# Mutations in an antibody Fv designed against a TusA family sulfurtransferase

The target is a sulfurtransferase TusA family protein from Neiella.

Target sequence, whose residues carry no prefix: MNPVLFNALHLVCPEFQIQMRRHLAKQPVGQLVHIQTKAPNAERDVRLYAAHSNHKVVACQKEQTVTHIMVKIGAS

Starting Fv, numbered sequentially along its heavy (H:) and light (L:) chains: VH: EVQLVESGGGLVQPGGSLRLSCATSGYDFNIYKYHWVRQAPGKGLEWVASIRAETGVTNYNQRFKGRFTISLDKSKRTAYLQMNSLRAEDTAVYYCASSDITPFDYWGQGTLVTVSS VL: DIQMTQSPSSLSASVGDRVTITCRASQSVTYEDSHYLHWYQQKPGKAPKVLISYADILESGVPSRFSGSGSGTDFTLTISSLQPEDFATYYCQHTYTTPPTFGQGTKVEIK

Backbone model:
Amino acid sequence: MNPVLFNALHLVCPEFQIQMRRHLAKQPVGQLVHIQTKAPNAERDVRLYAAHSNHKVVACQKEQTVTHIMVKIGAS
Amino acid sequence: EVQLVESGGGLVQPGGSLRLSCATSGYDFNIYKYHWVRQAPGKGLEWVASIRAETGVTNYNQRFKGRFTISLDKSKRTAYLQMNSLRAEDTAVYYCASSDITPFDYWGQGTLVTVSS
Amino acid sequence: DIQMTQSPSSLSASVGDRVTITCRASQSVTYEDSHYLHWYQQKPGKAPKVLISYADILESGVPSRFSGSGSGTDFTLTISSLQPEDFATYYCQHTYTTPPTFGQGTKVEIK
Repeated sequence: MNPVLFNALHLVCPEFQIQMRRHLAKQPVGQLVHIQTKAPNAERDVRLYAAHSNHKVVACQKEQTVTHIMVKIGAS
Repeated sequence: EVQLVESGGGLVQPGGSLRLSCATSGYDFNIYKYHWVRQAPGKGLEWVASIRAETGVTNYNQRFKGRFTISLDKSKRTAYLQMNSLRAEDTAVYYCASSDITPFDYWGQGTLVTVSS
Repeated sequence: DIQMTQSPSSLSASVGDRVTITCRASQSVTYEDSHYLHWYQQKPGKAPKVLISYADILESGVPSRFSGSGSGTDFTLTISSLQPEDFATYYCQHTYTTPPTFGQGTKVEIK
């Protein structure tokens, strides 16, 4: 399944966490979601949410000030 | 449908230059990194360079000693590889590929560069 | 740089055989539960095609007879029942650090 982009470059804490959780909750099971964010600690925050939500963080890569996170949506 | 199409290969003398093009379609150009990967006849795959479309951040394989430059034109959704001071050992099929985060998800069919007298 | 070593370099097998290819990285390519190790298939005269990403995620359209496993430095690609169309060269690749590097390839020939 092709990734869908969640462009969160303009979101800061706590709005990033709120919108990230809402966006991921709407995705079908098995969907890959590419998150782009400048939020500090984004990898940790997404990994914590994913652990509680049956999602899997399959990759994270930081390029300059942007963090790229790939999440696979799991069943609840 | 996602497509990457390389062009610009051909026969060139040692010391010459070529510019390869990689025209892309079927996805959002700005979310991807673009890579050049080469394969000498009968040999394995060798990564050459990459550029992140959104940020312009580049990385290069040190083996090429600054002879190759990767660039892009967002308006044409095209990536380029400028190759200078070509040598016989640069003879290879040159592929362009794109990655979302890390695996090279999409590949073109390649363009052959032959460096020979 | 991280070196990727595949084993075997080549193999010959019959249709229906189980085939296993291994890939060893000179240092870990795993962070947390994320494995930055990918498998590609290349048929003669064609571009490589990603089969498995992040060690064990089967790409869309890839037959279920292909599977991947492993973590850290040691990874395995398995073809559970080899088919004639699986004649190809297989490459592992890490994308954990720059430069990304490929294994030397494993050529699979059908008897």

All structures and effects on binding described here are computed predictions rather than measurements.

## H:V57->H

The H:V57->H variant is predicted to bind about as well as the starting design, the initial baseline. Valine in this CDR-H2 position rests against Q64, whereas histidine lies against E63. One contact replaces another, and the baseline keeps valine.

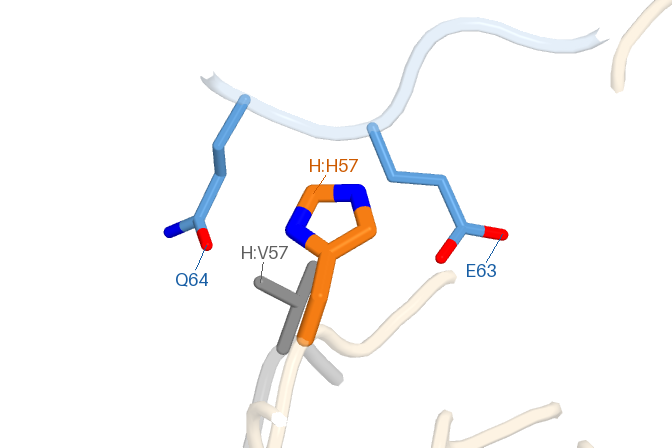
H:V57->H beside E63 and Q64, with the old side chain gray, the new one orange and target residues blue. Here and below, any dashes link polar atoms that lie close in one sampled model; only those that persist from model to model count as bonds in the text.

## L:Y36->W

For the L:Y36->W candidate, modelled binding is weaker than the baseline's. The CDR-L1 tyrosine lies against A59 and hydrogen-bonds to the C60 backbone. Tryptophan yields no reliable binding geometry, perhaps because it is bulkier and lacks the hydroxyl. Tyrosine stays.

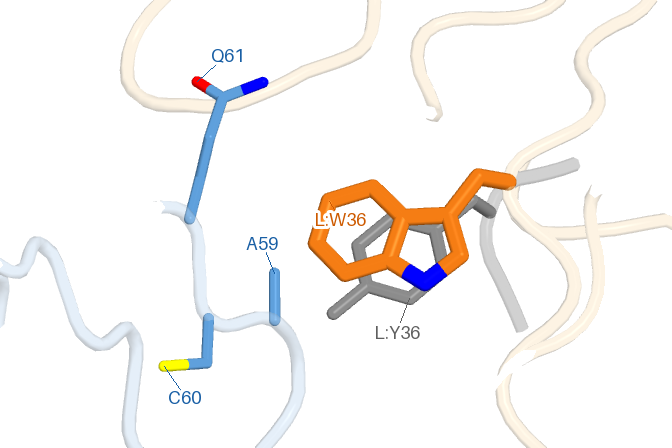
L:Y36->W with target residues A59, C60 and Q61.

## H:Y106->I/L:D33->E/L:Y54->L

Engineered into the baseline, H:Y106->I/L:D33->E/L:Y54->L roughly preserves predicted binding. In CDR-H3, H:I106 loses the tyrosine's hydrogen bond to N2. In CDR-L1, L:D33 grazes R47 and K56, and glutamate only K56. In CDR-L2, L:Y54 covers V58 and A59, while leucine just brushes V58. The bond from L:S34 to R47 also disappears. The contacts do not explain why these losses are tolerated, and none of the mutations is kept.

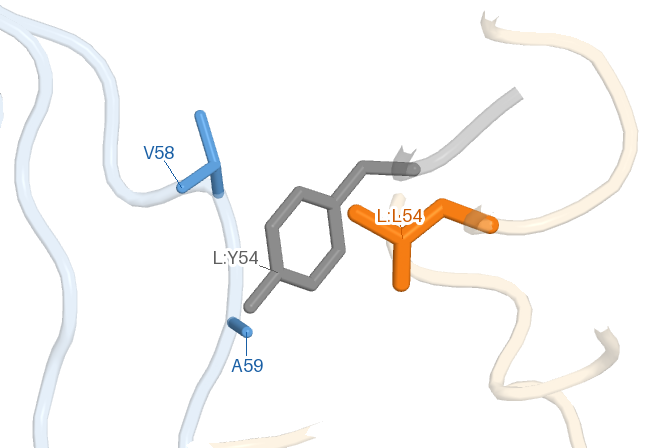
L:Y54->L with target residues V58 and A59.

## H:I31->V

The H:I31->V form is expected to grip the target about as tightly as the baseline. Both side chains meet target residue L5 from CDR-H1, so the extra carbon of isoleucine seems dispensable. H:R52 gains packing against E63 without evident benefit, and the baseline stands.

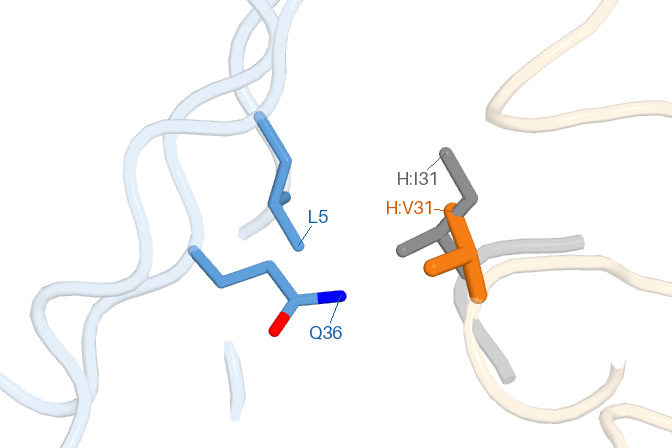
H:I31->V with target residues L5 and Q36.

## H:T102->F

The H:T102->F mutation is predicted to leave the Fv far better able to bind. Threonine in this CDR-H3 position hardly reaches Q61, whereas phenylalanine settles against P3 and M70, nonpolar side chains that plausibly suit an aromatic ring.

The Fv also shifts on the target. New packing pairs H:R52 with E63, H:T55 with Q64 and H:I101 with A59. Meanwhile H:I31 leaves target L5, H:V57 leaves Q64, and H:K33 loses its salt bridge to E63. The gain may therefore reflect both the ring and the new fit. This candidate becomes the baseline.

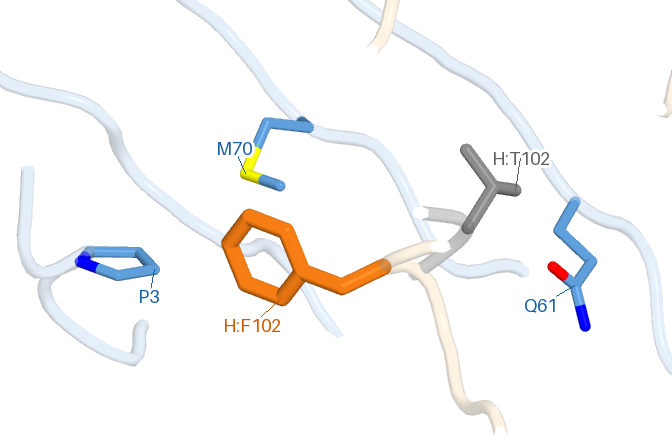
H:T102->F with target residues P3, Q61 and M70.

## L:D33->S/L:S34->F/L:Y54->N

Computed binding of L:D33->S/L:S34->F/L:Y54->N is far weaker than that of the baseline. Before mutation, L:D33 lies against K56 and V57, L:S34 hydrogen-bonds to R47 and the backbone of V57 and V58, and L:Y54 covers V58 and A59. The candidate cannot be placed reliably and is dropped. Phenylalanine may crowd the strand that serine approaches closely, but no single mutation can be blamed.

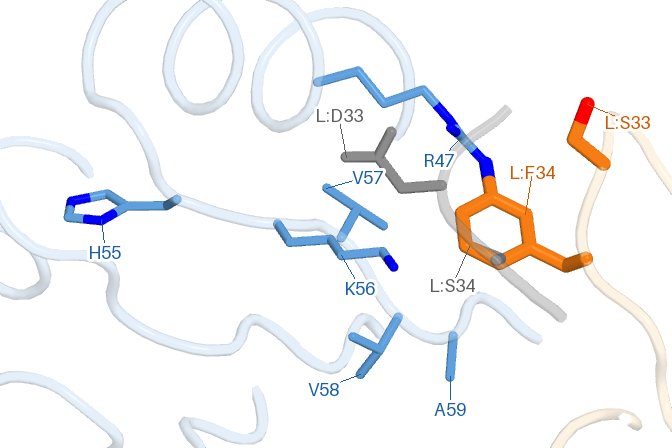
L:S34->F and L:D33->S with target R47 and residues H55 to A59.

## H:R52->H/L:E32->M/L:Y36->F

Introduced together, H:R52->H/L:E32->M/L:Y36->F greatly loosen predicted binding. H:H52 still meets E63, but a hydrogen bond replaces the salt bridge. L:F36, lacking the hydroxyl, loses the C60 backbone bond and only skims A59 and C60. L:M32 packs against R47, which glutamate merely grazes, while L:Y31 loses that contact. The lost salt bridge and backbone bond are plausible causes, though not separable here. The baseline is retained.

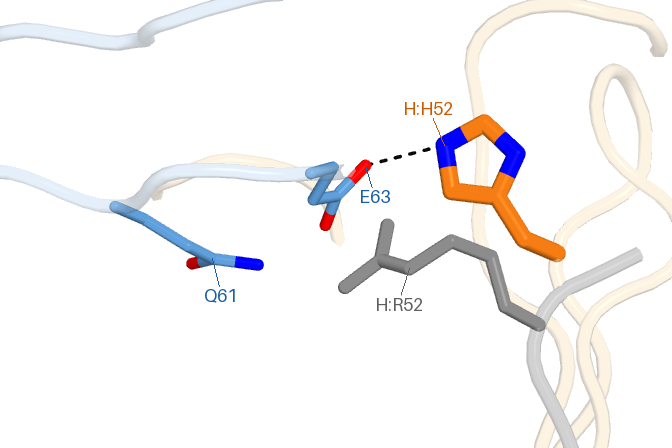
H:R52->H with target residues Q61 and E63.

## H:D100->G

The H:D100->G form grips the target far more tightly in the prediction. Both residues make only marginal contact with Q61, and neighbouring H:I101 loses packing against A59 and I69, so the contacts do not account for the gain. Glycine might relax CDR-H3 or spare the cost of burying a charge. It joins H:F102 in the baseline.

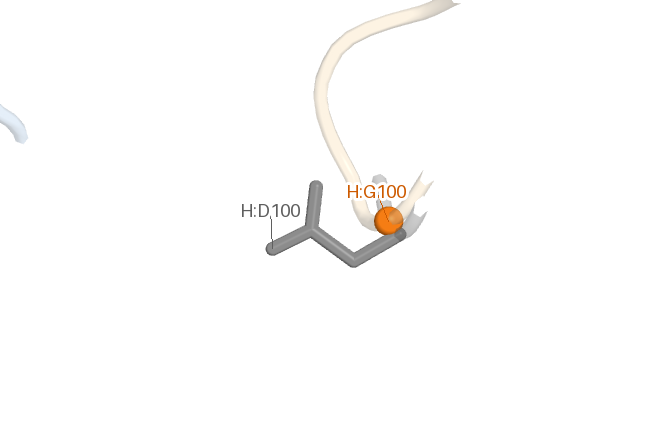
H:D100->G, with no target residue near enough to be drawn.

## L:E32->Y

The L:E32->Y mutation is expected to leave the Fv about as able to bind as before. Tyrosine lies against R47 of the target's helix, which glutamate scarcely reaches. Aromatic rings often pair well with arginine, but this contact brings no clear advantage, and the baseline is unchanged.

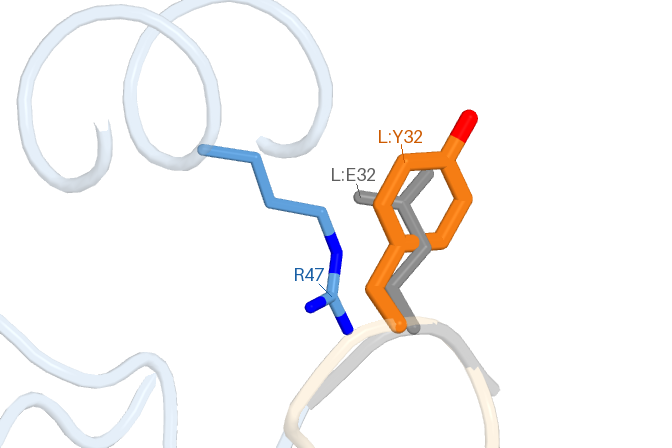
L:E32->Y with target residue R47.

## H:I31->S

For H:I31->S, predicted binding is on par with the baseline. Since the Fv shifted, H:I31 has had no persistent target contact, and serine makes none either, which probably explains the indifference. Isoleucine remains.

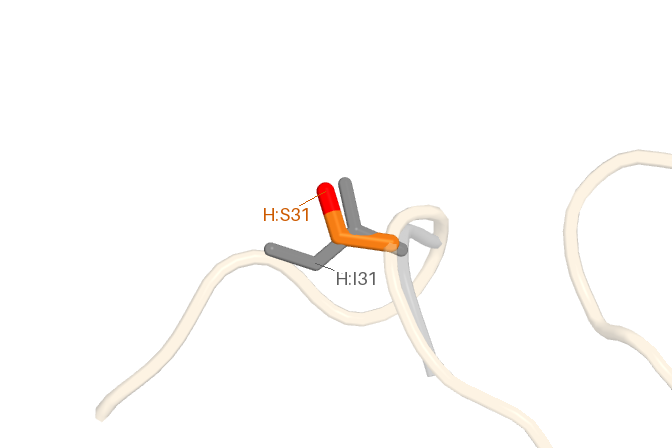
H:I31->S, with no target residue within drawing distance.

## L:Y36->H

Built into the baseline, L:Y36->H sharply loosens modelled binding and is not kept. Histidine holds neither the A59 packing nor the C60 backbone bond. Nearby, L:D33 loses the R47 salt bridge it makes in this baseline, along with its packing and backbone bond at V57, although H:I101 regains I69. Together with the tryptophan result, this suggests that the site needs tyrosine's particular reach and hydroxyl.

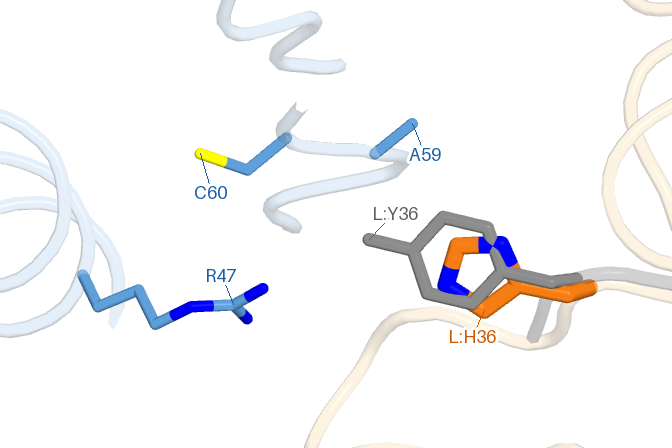
L:Y36->H with target residues R47, A59 and C60.

## H:E54->S

The H:E54->S form is computed to hold the target about as tightly as the baseline. Glutamate in this CDR-H2 position has no stable partner, while serine hydrogen-bonds to E63. The new bond may do little more than replace one with water, and the mutation is not adopted.

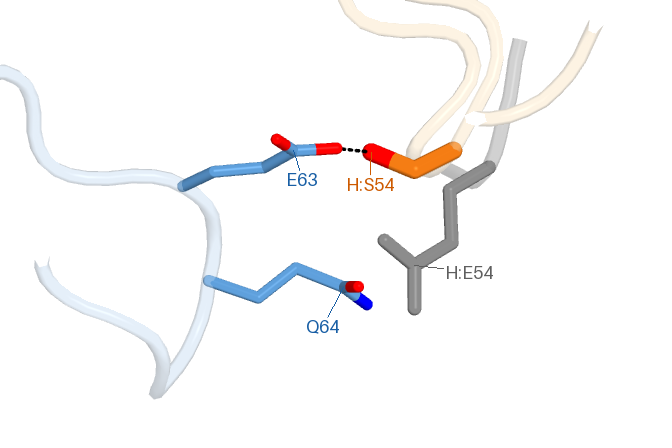
H:E54->S with target residues E63 and Q64.

## L:D33->W/L:S34->V/L:I57->S

The L:D33->W/L:S34->V/L:I57->S variant is predicted to be far less able to bind. In the baseline, L:D33 and L:S34 engage R47 and the strand backbone around V57, while L:I57 rests on target residues L32 and V58. The candidate has no dependable bound arrangement and is discarded. It makes two polar positions hydrophobic and a hydrophobic one polar, and any of these changes could be responsible.

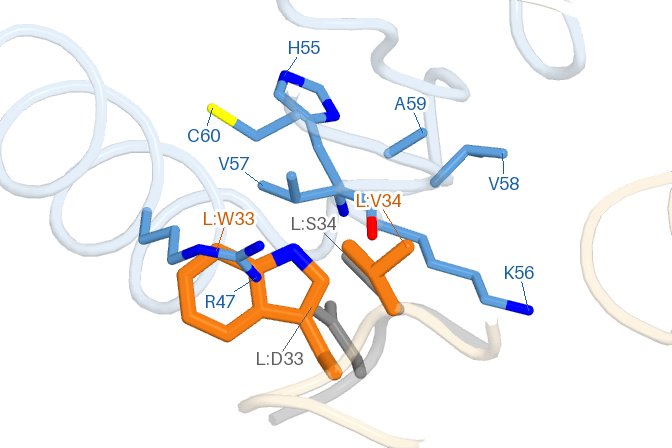
L:D33->W and L:S34->V laid onto the earlier design's pose, with target R47 and residues H55 to C60.

## L:D33->F

With L:D33->F alone, computed binding is weaker than the baseline's. Phenylalanine keeps contact with K56 but gives up the R47 salt bridge and both the packing and the backbone bond at V57. Nonpolar bulk seems a poor substitute for these interactions, and aspartate stays.

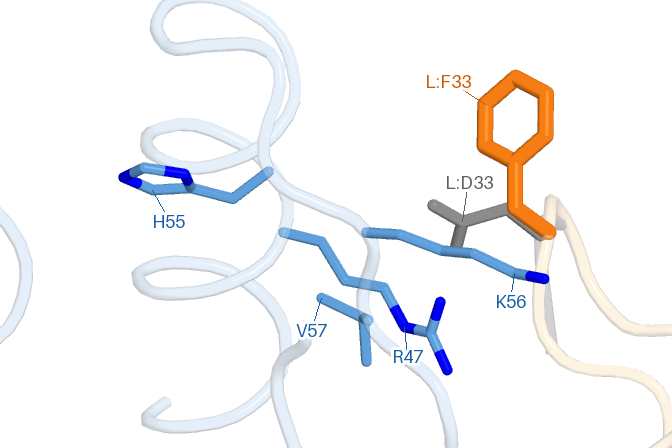
L:D33->F with target residues R47, H55, K56 and V57.

## H:I101->Q/L:D33->W/L:D56->Y

Placed in the baseline, H:I101->Q/L:D33->W/L:D56->Y greatly weakens predicted binding. H:I101 normally sits against target residues H34, H68 and M70, while L:D33 and L:D56 form salt bridges with R47 and K56, respectively. No trustworthy complex emerges for the candidate, which is set aside. Removing two acids from a basic patch and making a packing residue polar could both contribute.

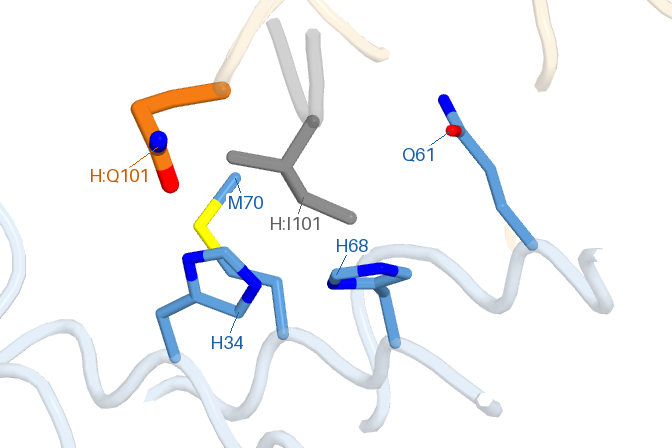
H:I101->Q laid onto the earlier design's pose, with target residues H34, Q61, H68 and M70.

## L:Y54->L

The L:Y54->L form is expected to grip the target far less tightly. Tyrosine here spans V58, A59 and M70, and with leucine the binding geometry becomes uncertain. The same mutation is tolerated in the starting design alongside H:Y106->I/L:D33->E, so its cost appears to depend on context. The ring may matter more now that it reaches M70, or the earlier companions may compensate. Tyrosine is retained.

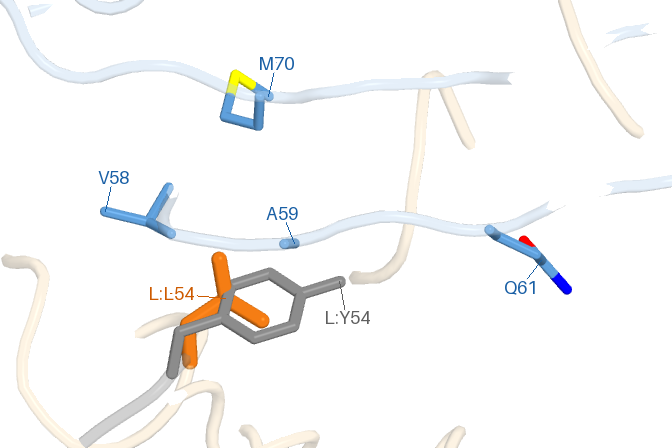
L:Y54->L with target residues V58, A59, Q61 and M70.

## H:I101->G

The H:I101->G mutation is predicted to leave the Fv far less able to bind. Isoleucine packs against the target's strand residues H34, H68 and M70, whereas glycine only grazes H34. Elsewhere, H:R52 gains target H68 and H:V57 replaces H:T55 at Q64, while L:D33 and L:I57 lose packing on target V57 and L32, respectively. Removing the side chain probably leaves a gap that these adjustments cannot offset. The baseline keeps isoleucine.

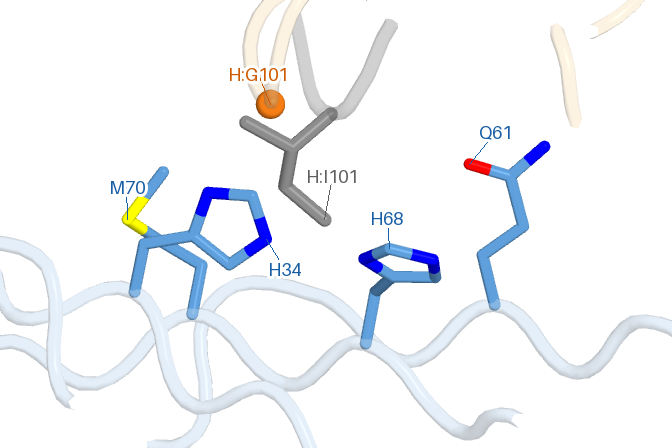
H:I101->G with target residues H34, Q61, H68 and M70.

## H:P103->L/H:F104->W/L:E32->Y

Modelled binding of H:P103->L/H:F104->W/L:E32->Y is stronger than that of the baseline, and all three mutations are carried forward. H:L103 reaches M1, where proline has no lasting contact, while neither H:F104 nor its replacement steadily touches the target. L:Y32 again turns a glancing contact with R47 into packing.

CDR-H3 also redistributes its contacts: H:F102 leaves P3 and gains target H34, A59 and Q61, as H:I101 releases H34 and M70. Because L:E32->Y alone is neutral, the heavy-chain changes probably contribute, but their shares are unresolved.

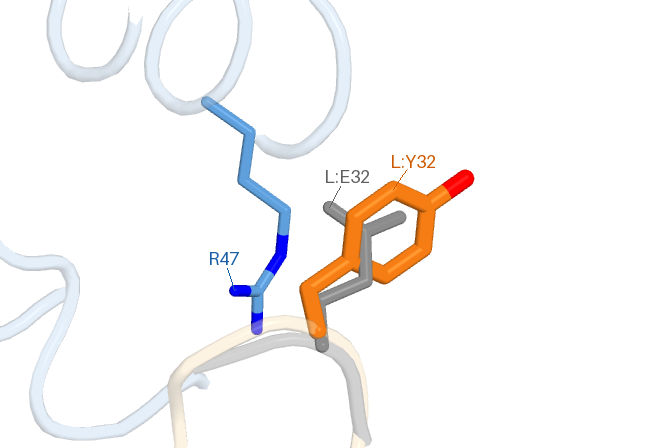
L:E32->Y with target residue R47.

## The design with H:D100->G/H:T102->F/H:P103->L/H:F104->W/L:E32->Y

The best design overall carries these five mutations. It is predicted to bind far better than the starting Fv, with a confidently modelled interface.

Final sequence: VH: EVQLVESGGGLVQPGGSLRLSCATSGYDFNIYKYHWVRQAPGKGLEWVASIRAETGVTNYNQRFKGRFTISLDKSKRTAYLQMNSLRAEDTAVYYCASSGIFLWDYWGQGTLVTVSS VL: DIQMTQSPSSLSASVGDRVTITCRASQSVTYYDSHYLHWYQQKPGKAPKVLISYADILESGVPSRFSGSGSGTDFTLTISSLQPEDFATYYCQHTYTTPPTFGQGTKVEIK

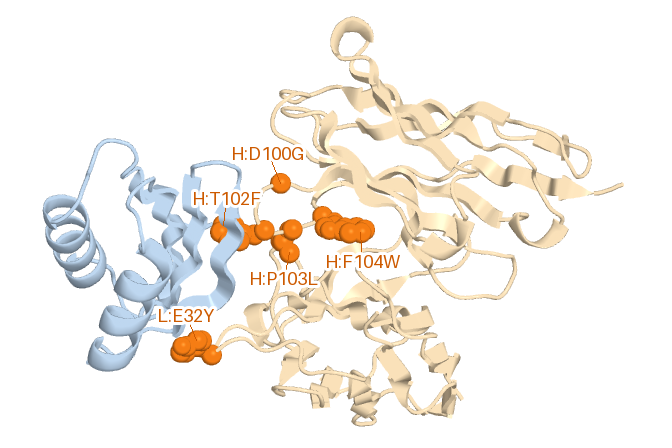
The whole final complex, with the target pale blue, the binder pale orange and side chains that differ from the start as orange spheres.

## What the target wants from a binder

The predictions favor hydrophobic CDR-H3 side chains against the target's strands. Aromatic H:F102 covers H34, A59, Q61 and H68 to M70, with aliphatic H:I101 beside it on Q61 and H68. Just before them, H:G100 is preferred to aspartate.

In the light chain, they favor closely matched polar groups: acidic L:D33 and L:D56 facing R47 and K56, small L:S34 bonding to R47 and the V57 backbone, and L:Y36 reaching the C60 backbone. L:Y54 and L:I57 supply packing around V58, while in CDR-H2 basic H:R52 pairs with E63. Support for L:S34, L:D56, L:I57 and H:R52 is less direct, since each is mutated only in combination.

Single changes at H:I31, H:E54, H:V57 and L:E32 make little predicted difference, even when they add a contact. The changes to avoid, on these predictions, are replacing L:Y36 with another ring, trading the L:D33 carboxylate for hydrophobic bulk, and trimming H:I101 or L:Y54 once H:G100 and H:F102 are in place.